# Shaping a minibinder against a Fibrobacter OmpA family protein

A phenylalanine on a target helix lay at the heart of the site, surrounded by binder side chains. The target was an OmpA family protein from Fibrobacter sp., and the binder a 66-residue design with three helices. All structures and outcomes here were computed, and none was measured.

Target sequence: MQRKWYKFVVGFICLAALAGGCRKQKSTLQTVPAEKPAVDSAFSNFKAFNVDTSDEAVFREAQLADDLAIKAKEALKTIYFDYNSFNLTGDATGSLASAAYFLKDNPGIRVLIQGHCDERGSSDYNMGLGERRAKAVKDYLENFGIPSFRMEFTSLGKEQPAIAGCSDEQCHYQNRRSEFRVLAR

Starting binder: NDELREKFEDVLDYGYDLLERIRNSKRLSEEQKERLKNKILTALYDIGKENGLLEEFEEFKREFQQ

The predicted pose of the binder on its target:
């Protein structure tokens, strides 16, 4: 039994003329317990999936991208941290729940999580702290069910402050953050 | 079990064909290609996760991304 993805089928597209794509008599019991294996239903639905490259589909995808950018800005809120900490506060976990639901509702979206620090401390220390802040956000979202491949993270340390030249704690707080950037819209 | 794994591999074969069609499209923008690719990979990931077949999914993803 040969698998296509092992052979790197190059130069042609296998059209999805699935003889089994017609009305599948699903067992009526497939609609019962939540524990019923979703695999047969998911396999059937996935095999019925088709890629539409018509002009209308291309235009519709462009409109969806604009709408998603607006929704992403509202759903993917900046996450703030206490001094010298990468622990997620209660406010952070509330915001991350909203981010997780948005990412679940929009499975085509990938994000970059960028960790930042306030200006205090060495650049090397803040690169490490920024990385832990970004990772804390990613780990939380993974535990919510977002696949790891949909999220990248990086640290900017103190090199890209939201507010430069801080003289008080309220200003520093604005810099202690993880931000989202949409990588695919 | 072997039957479940074989069913999943059939789904992965179909997913590969879809991903190749997307990659080769002349009509889709690169952003549209990336979004559709991620939708397909997320659907395959969810099936793999729910059925204890994430290792098979990760192997598939590595092969596709070469």

That phenylalanine was the target's Phe46. Nearby, the binder's second helix lay against the target loops carrying Pro107 and Pro147. Each binder mutant was made from, and compared with, the best design so far, called the reference.

## 1. T42L

Consider T42L, which greatly worsened predicted binding. Thr42, in the second helix, had hydrogen-bonded to the backbone of target Pro107 and packed against that proline and Arg150. Leucine is bulkier and has no hydroxyl, so it probably fitted badly, although the mutant could not be placed reliably enough to tell.

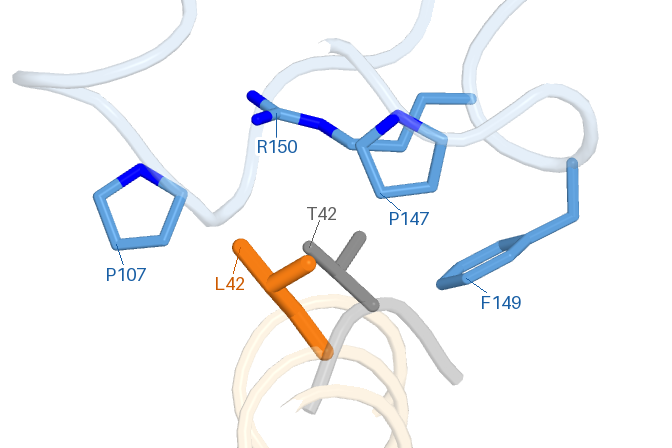
T42L near target Pro107 and Arg150, with the old side chain gray, the new one orange and target residues blue. Throughout, dashed lines are the polar contacts of just the one model drawn; only those that persist from model to model count as bonds in the text.

## 2. K7H, F8N, E34Q

Swapping in K7H, F8N and E34Q gave a weaker predicted binder. Binder Lys7 and Glu34 had formed salt bridges with target Asp40 and Arg110 respectively, while binder Phe8 only grazed target Phe43. Losing those charges was a plausible cause, but the mutant's position on the target was uncertain.

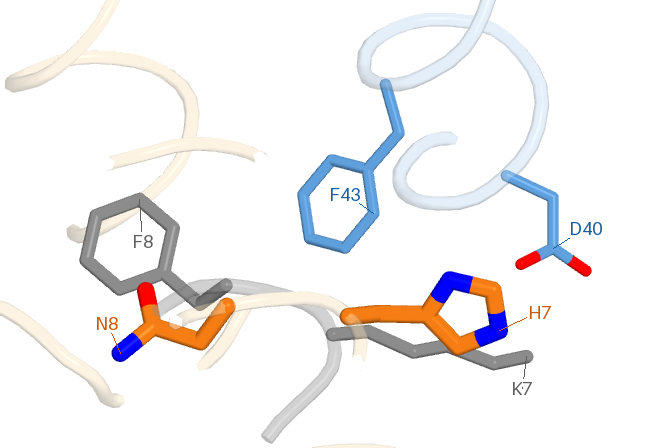
K7H and F8N, overlaid on the earlier pose, with target Asp40 and Phe43.

## 3. D13N, R27A, F60Q

Where D13N, R27A and F60Q were made, predicted affinity slipped. Binder Asp13 had engaged target Arg3 and Trp5, and binder Phe60 had touched the same tryptophan; neither replacement held a steady contact. In the binder's loop, Ala27 still touched target Asp55 but lacked the arginine's salt bridge and its hydrogen bond to target Thr53. The pose also shifted, leaving no single culprit.

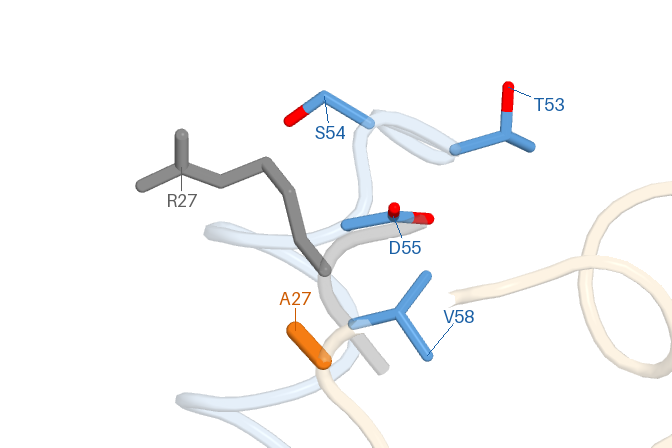
R27A with target Thr53, Ser54, Asp55 and Val58.

## 4. Y45W

Bearing Y45W, the binder was predicted to bind more strongly. Tyr45, in the second helix, had rested on target Pro147 and Phe149. Tryptophan kept both contacts and reached target Gly145, suggesting that its broader ring covered this nonpolar patch better. This mutant became the reference.

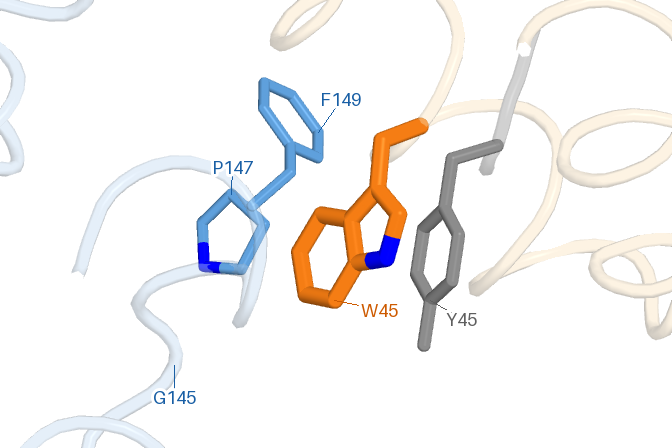
Y45W with target Gly145, Pro147 and Phe149.

## 5. Y14W, A43E, L44M

The Y14W, A43E, L44M mutant underperformed the reference in predicted binding. All three positions still touched target Phe46, but the pose moved. Binder Trp14 reached target Pro33, Pro37 and Phe49 while losing the tyrosine's hydrogen bond to the backbone of target Lys47. Placing charged binder Glu43 against a phenyl ring may also have been costly.

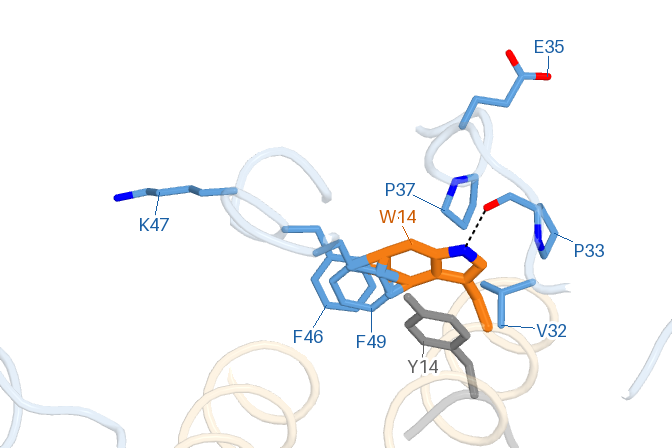
Y14W with target Pro33, Pro37, Phe46, Lys47 and Phe49.

## 6. D2L, E6Q, N38Q

Once D2L, E6Q and N38Q were introduced, the binder became much weaker in the prediction. Binder positions 2 and 6 had little target contact before or after. In the second helix, the longer Gln38 still packed against target Gly108 and Arg110 but lost the asparagine's hydrogen bond to the glycine backbone. Salt bridges to target Arg3 also vanished, so the cause remained unclear.

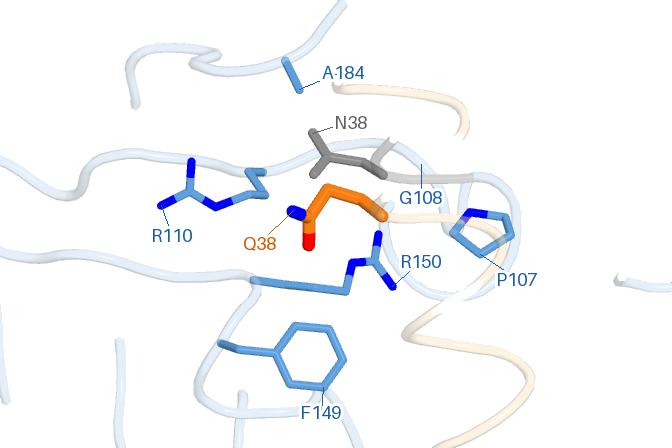
N38Q with target Pro107, Gly108, Arg110 and Arg150.

## 7. L4I, E9F, W45Y

Consider L4I, E9F and W45Y, which together worsened predicted binding. Binder Ile4 kept target Val39 but lost Phe43. Binder Phe9 gave up a salt bridge to target Arg3 and a hydrogen bond to Tyr6 for broader packing there. Binder Tyr45 no longer reached target Gly145, and undoing that earlier gain probably contributed.

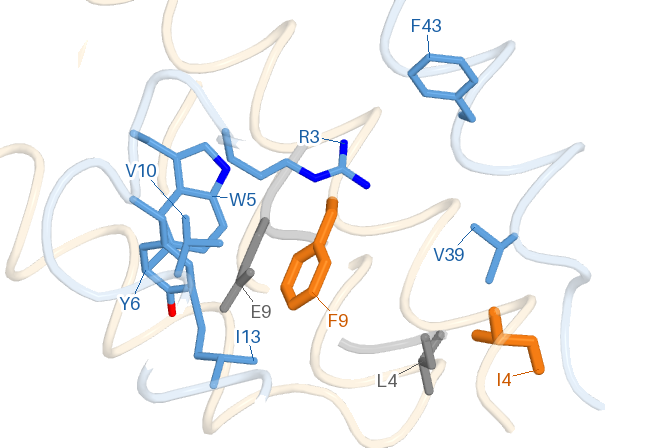
E9F and L4I with target Arg3, Trp5, Tyr6, Val39 and Phe43.

## 8. E9Y, N38D, E59L

Swapping in E9Y, N38D and E59L left a far weaker predicted binder. Binder Tyr9 packed against target Arg3 and Trp5 without the glutamate's polar bonds, and binder Leu59 kept its predecessor's contact with that tryptophan. Binder Asp38 gained a salt bridge to target Arg110 but lost the hydrogen bond to Gly108. A charge may have been poorly accommodated there, though this mutant could not establish it.

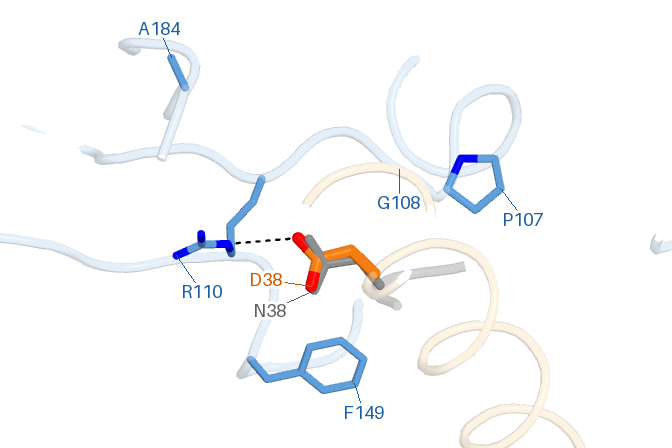
N38D with target Pro107, Gly108 and Arg110.

## 9. E3S, F8M, K39L

Where E3S, F8M and K39L were made, predicted affinity fell sharply. Binder position 3 stayed clear of the target, and Met8 touched target Phe43 as the phenylalanine had. Binder Leu39 kept target Pro107, lost Gly108 and picked up Leu29 and Phe49. The pose shifted, so these new hydrophobic contacts may have reflected a less favorable seating.

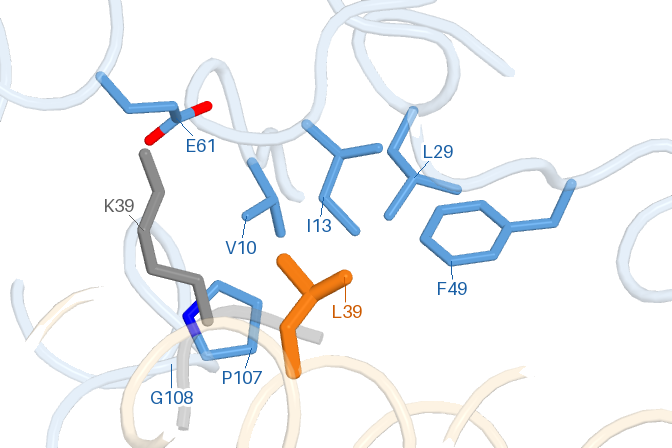
K39L with target Leu29, Phe49, Pro107 and Gly108.

## 10. N38T

Bearing N38T, the binder gained predicted strength and became the reference. Thr38 gave up the hydrogen bond to target Gly108 but packed against Gly108, Arg110 and now Arg150. That bond was therefore dispensable, and a compact, uncharged, branched side chain seemed to suit the spot. Salt bridges from binder Asp10 and Asp13 to target Arg3 disappeared too, arguing that they were not essential.

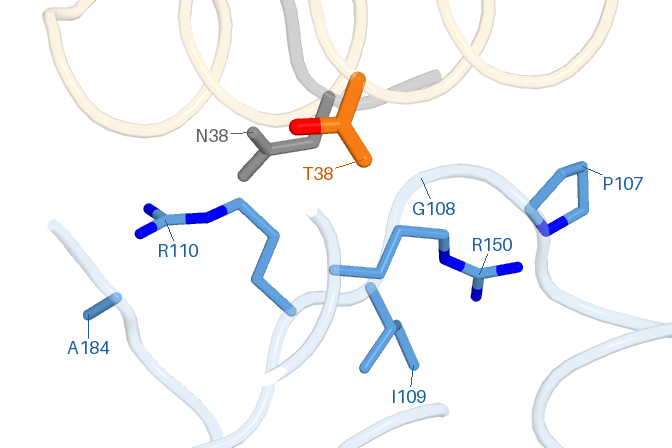
N38T with target Gly108, Arg110 and Arg150.

## 11. F8Y

The F8Y mutant's predicted binding roughly paralleled the reference. Either ring at this first-helix position packed against target Phe43, and the added hydroxyl found no partner on the target. The binder kept Phe8.

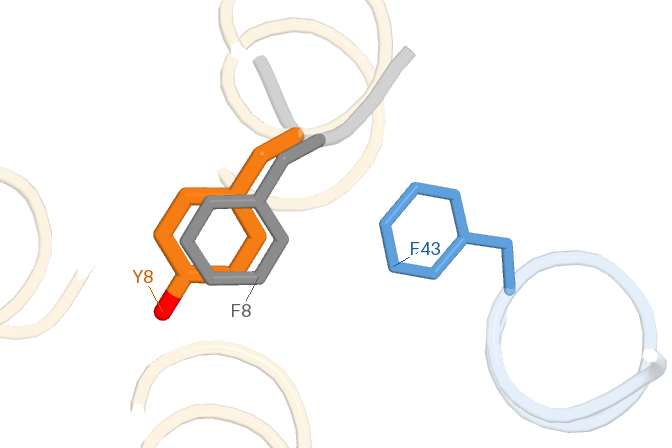
F8Y with target Phe43.

## 12. D10E, L18N, L28F

Once D10E, L18N and L28F were introduced, the binder became tighter in the prediction, and all three were carried forward. In the binder's loop, Leu28 had touched only target Thr53, whereas Phe28 spread across Asp52, Thr53, Ala57, Val58 and Glu61. Binder Asn18 traded packing on target Phe49 for a hydrogen bond to the backbone of Val51, while binder Glu10 made no steady contact. The ring and the hydrogen bond both looked useful, but neither was tested alone.

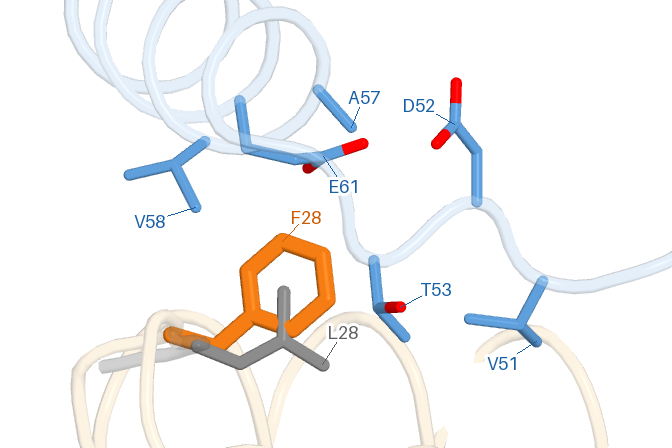
L28F with target Asp52, Thr53, Ala57, Val58 and Glu61.

## 13. N18L, F28L, W45Y

Consider N18L, F28L and W45Y, which greatly worsened predicted binding. Binder Leu18 packed against target Phe46 and Val51 but could not make the backbone hydrogen bond. Binder Leu28 merely brushed target Thr53 and Val58, and binder Tyr45 again fell short of target Gly145. This agreed with the earlier gains without separating their contributions.

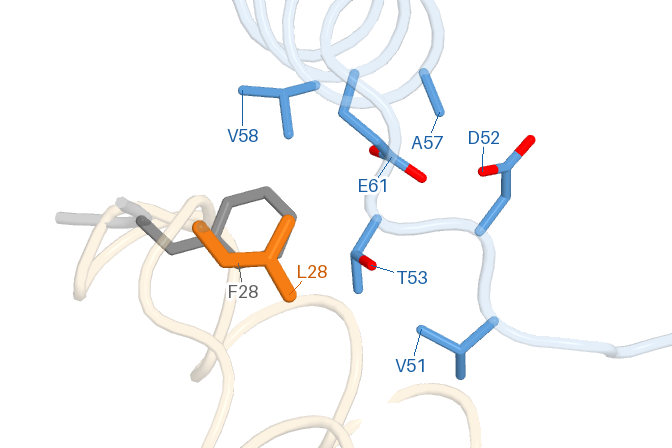
F28L with target Asp52, Thr53, Ala57, Val58 and Glu61.

## 14. E10A

Swapping in E10A left predicted binding about the same, and the reference stood. Binder Glu10 had no steady partner, and alanine only skimmed target Phe46. The pose shifted, with binder Tyr14 losing backbone hydrogen bonds and Asn18 gaining one to target Phe49, changes that may have offset each other.

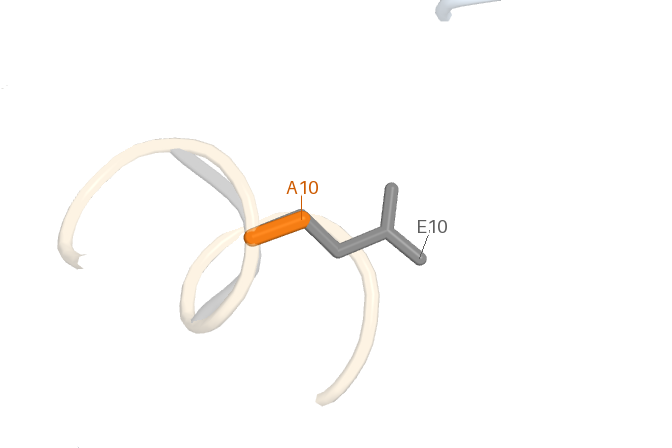
E10A, with the old binder overlaid on the new pose and no target residue near enough to draw.

## 15. E9Y

Where E9Y was made alone, predicted affinity was preserved. Binder Glu9 had by now only slight contact with target Phe8, whereas tyrosine packed against target Arg3, Trp5 and Tyr6. The extra packing brought no clear benefit and was not kept. This hinted that mutant 8 had suffered from its other mutations, although the reference had since changed.

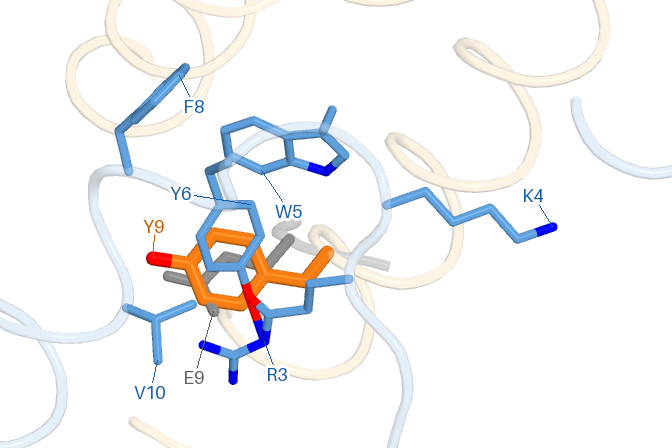
E9Y with target Arg3, Trp5, Tyr6 and Phe8.

## 16. F8Y

Bearing F8Y, the current reference bound with essentially unchanged predicted strength. Binder Phe8 now had no steady target contact, and tyrosine only grazed target Phe43. Binder Tyr14 lost its backbone hydrogen bonds without apparent cost. The mutation was not retained.

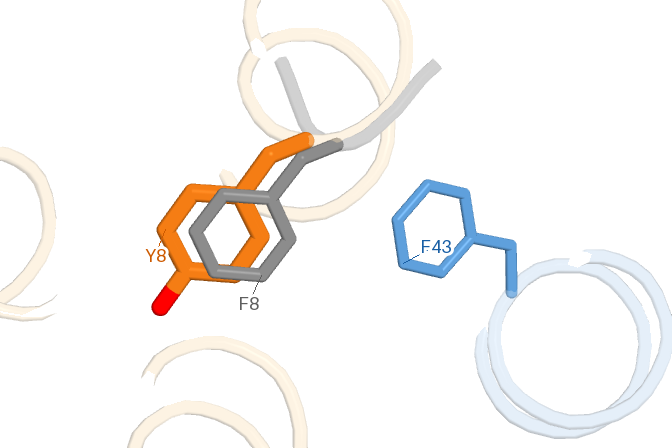
F8Y with target Phe43.

## What the predictions favored

The best design was mutant 12, carrying D10E, L18N, L28F, N38T and Y45W. It was predicted to bind far better than the starting binder, with a confidently modelled interface.

Final binder: NDELREKFEEVLDYGYDNLERIRNSKRFSEEQKERLKTKILTALWDIGKENGLLEEFEEFKREFQQ

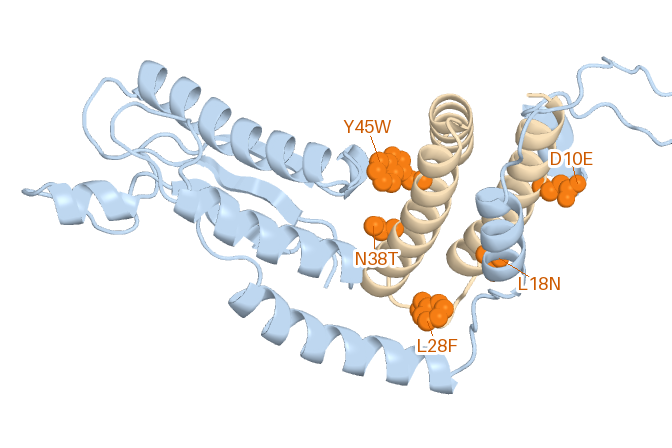
The final complex, with the target pale blue, the binder pale orange and side chains that differ from the start as orange spheres.

The clearest preferences, from single mutations, lay in the binder's second helix. The predictions favored tryptophan at 45 over target Gly145, Pro147 and Phe149, a compact threonine at 38 against target Gly108, Arg110 and Arg150, and threonine at 42 hydrogen-bonded to the backbone of target Pro107.

Combined mutations supported an aromatic ring at binder position 28 and a small polar side chain at 18 to meet the backbone of target Val51. The best design also kept binder Val11, Tyr14, Ala43, Leu44 and Ile47 around target Phe46, along with salt bridges from binder Lys7, Arg27, Glu34 and Arg35 to target Asp40, Asp55, Arg110 and Glu61 respectively. None of those retained residues was tested alone.

The predictions argued against leucine at binder position 42 and, less directly, against glutamine or aspartate at 38, leucine at 39 and a charge beside target Phe46. Binder positions 8, 9 and 10 tolerated the single mutations tried, and extra packing against the target's N-terminus offered no predicted gain.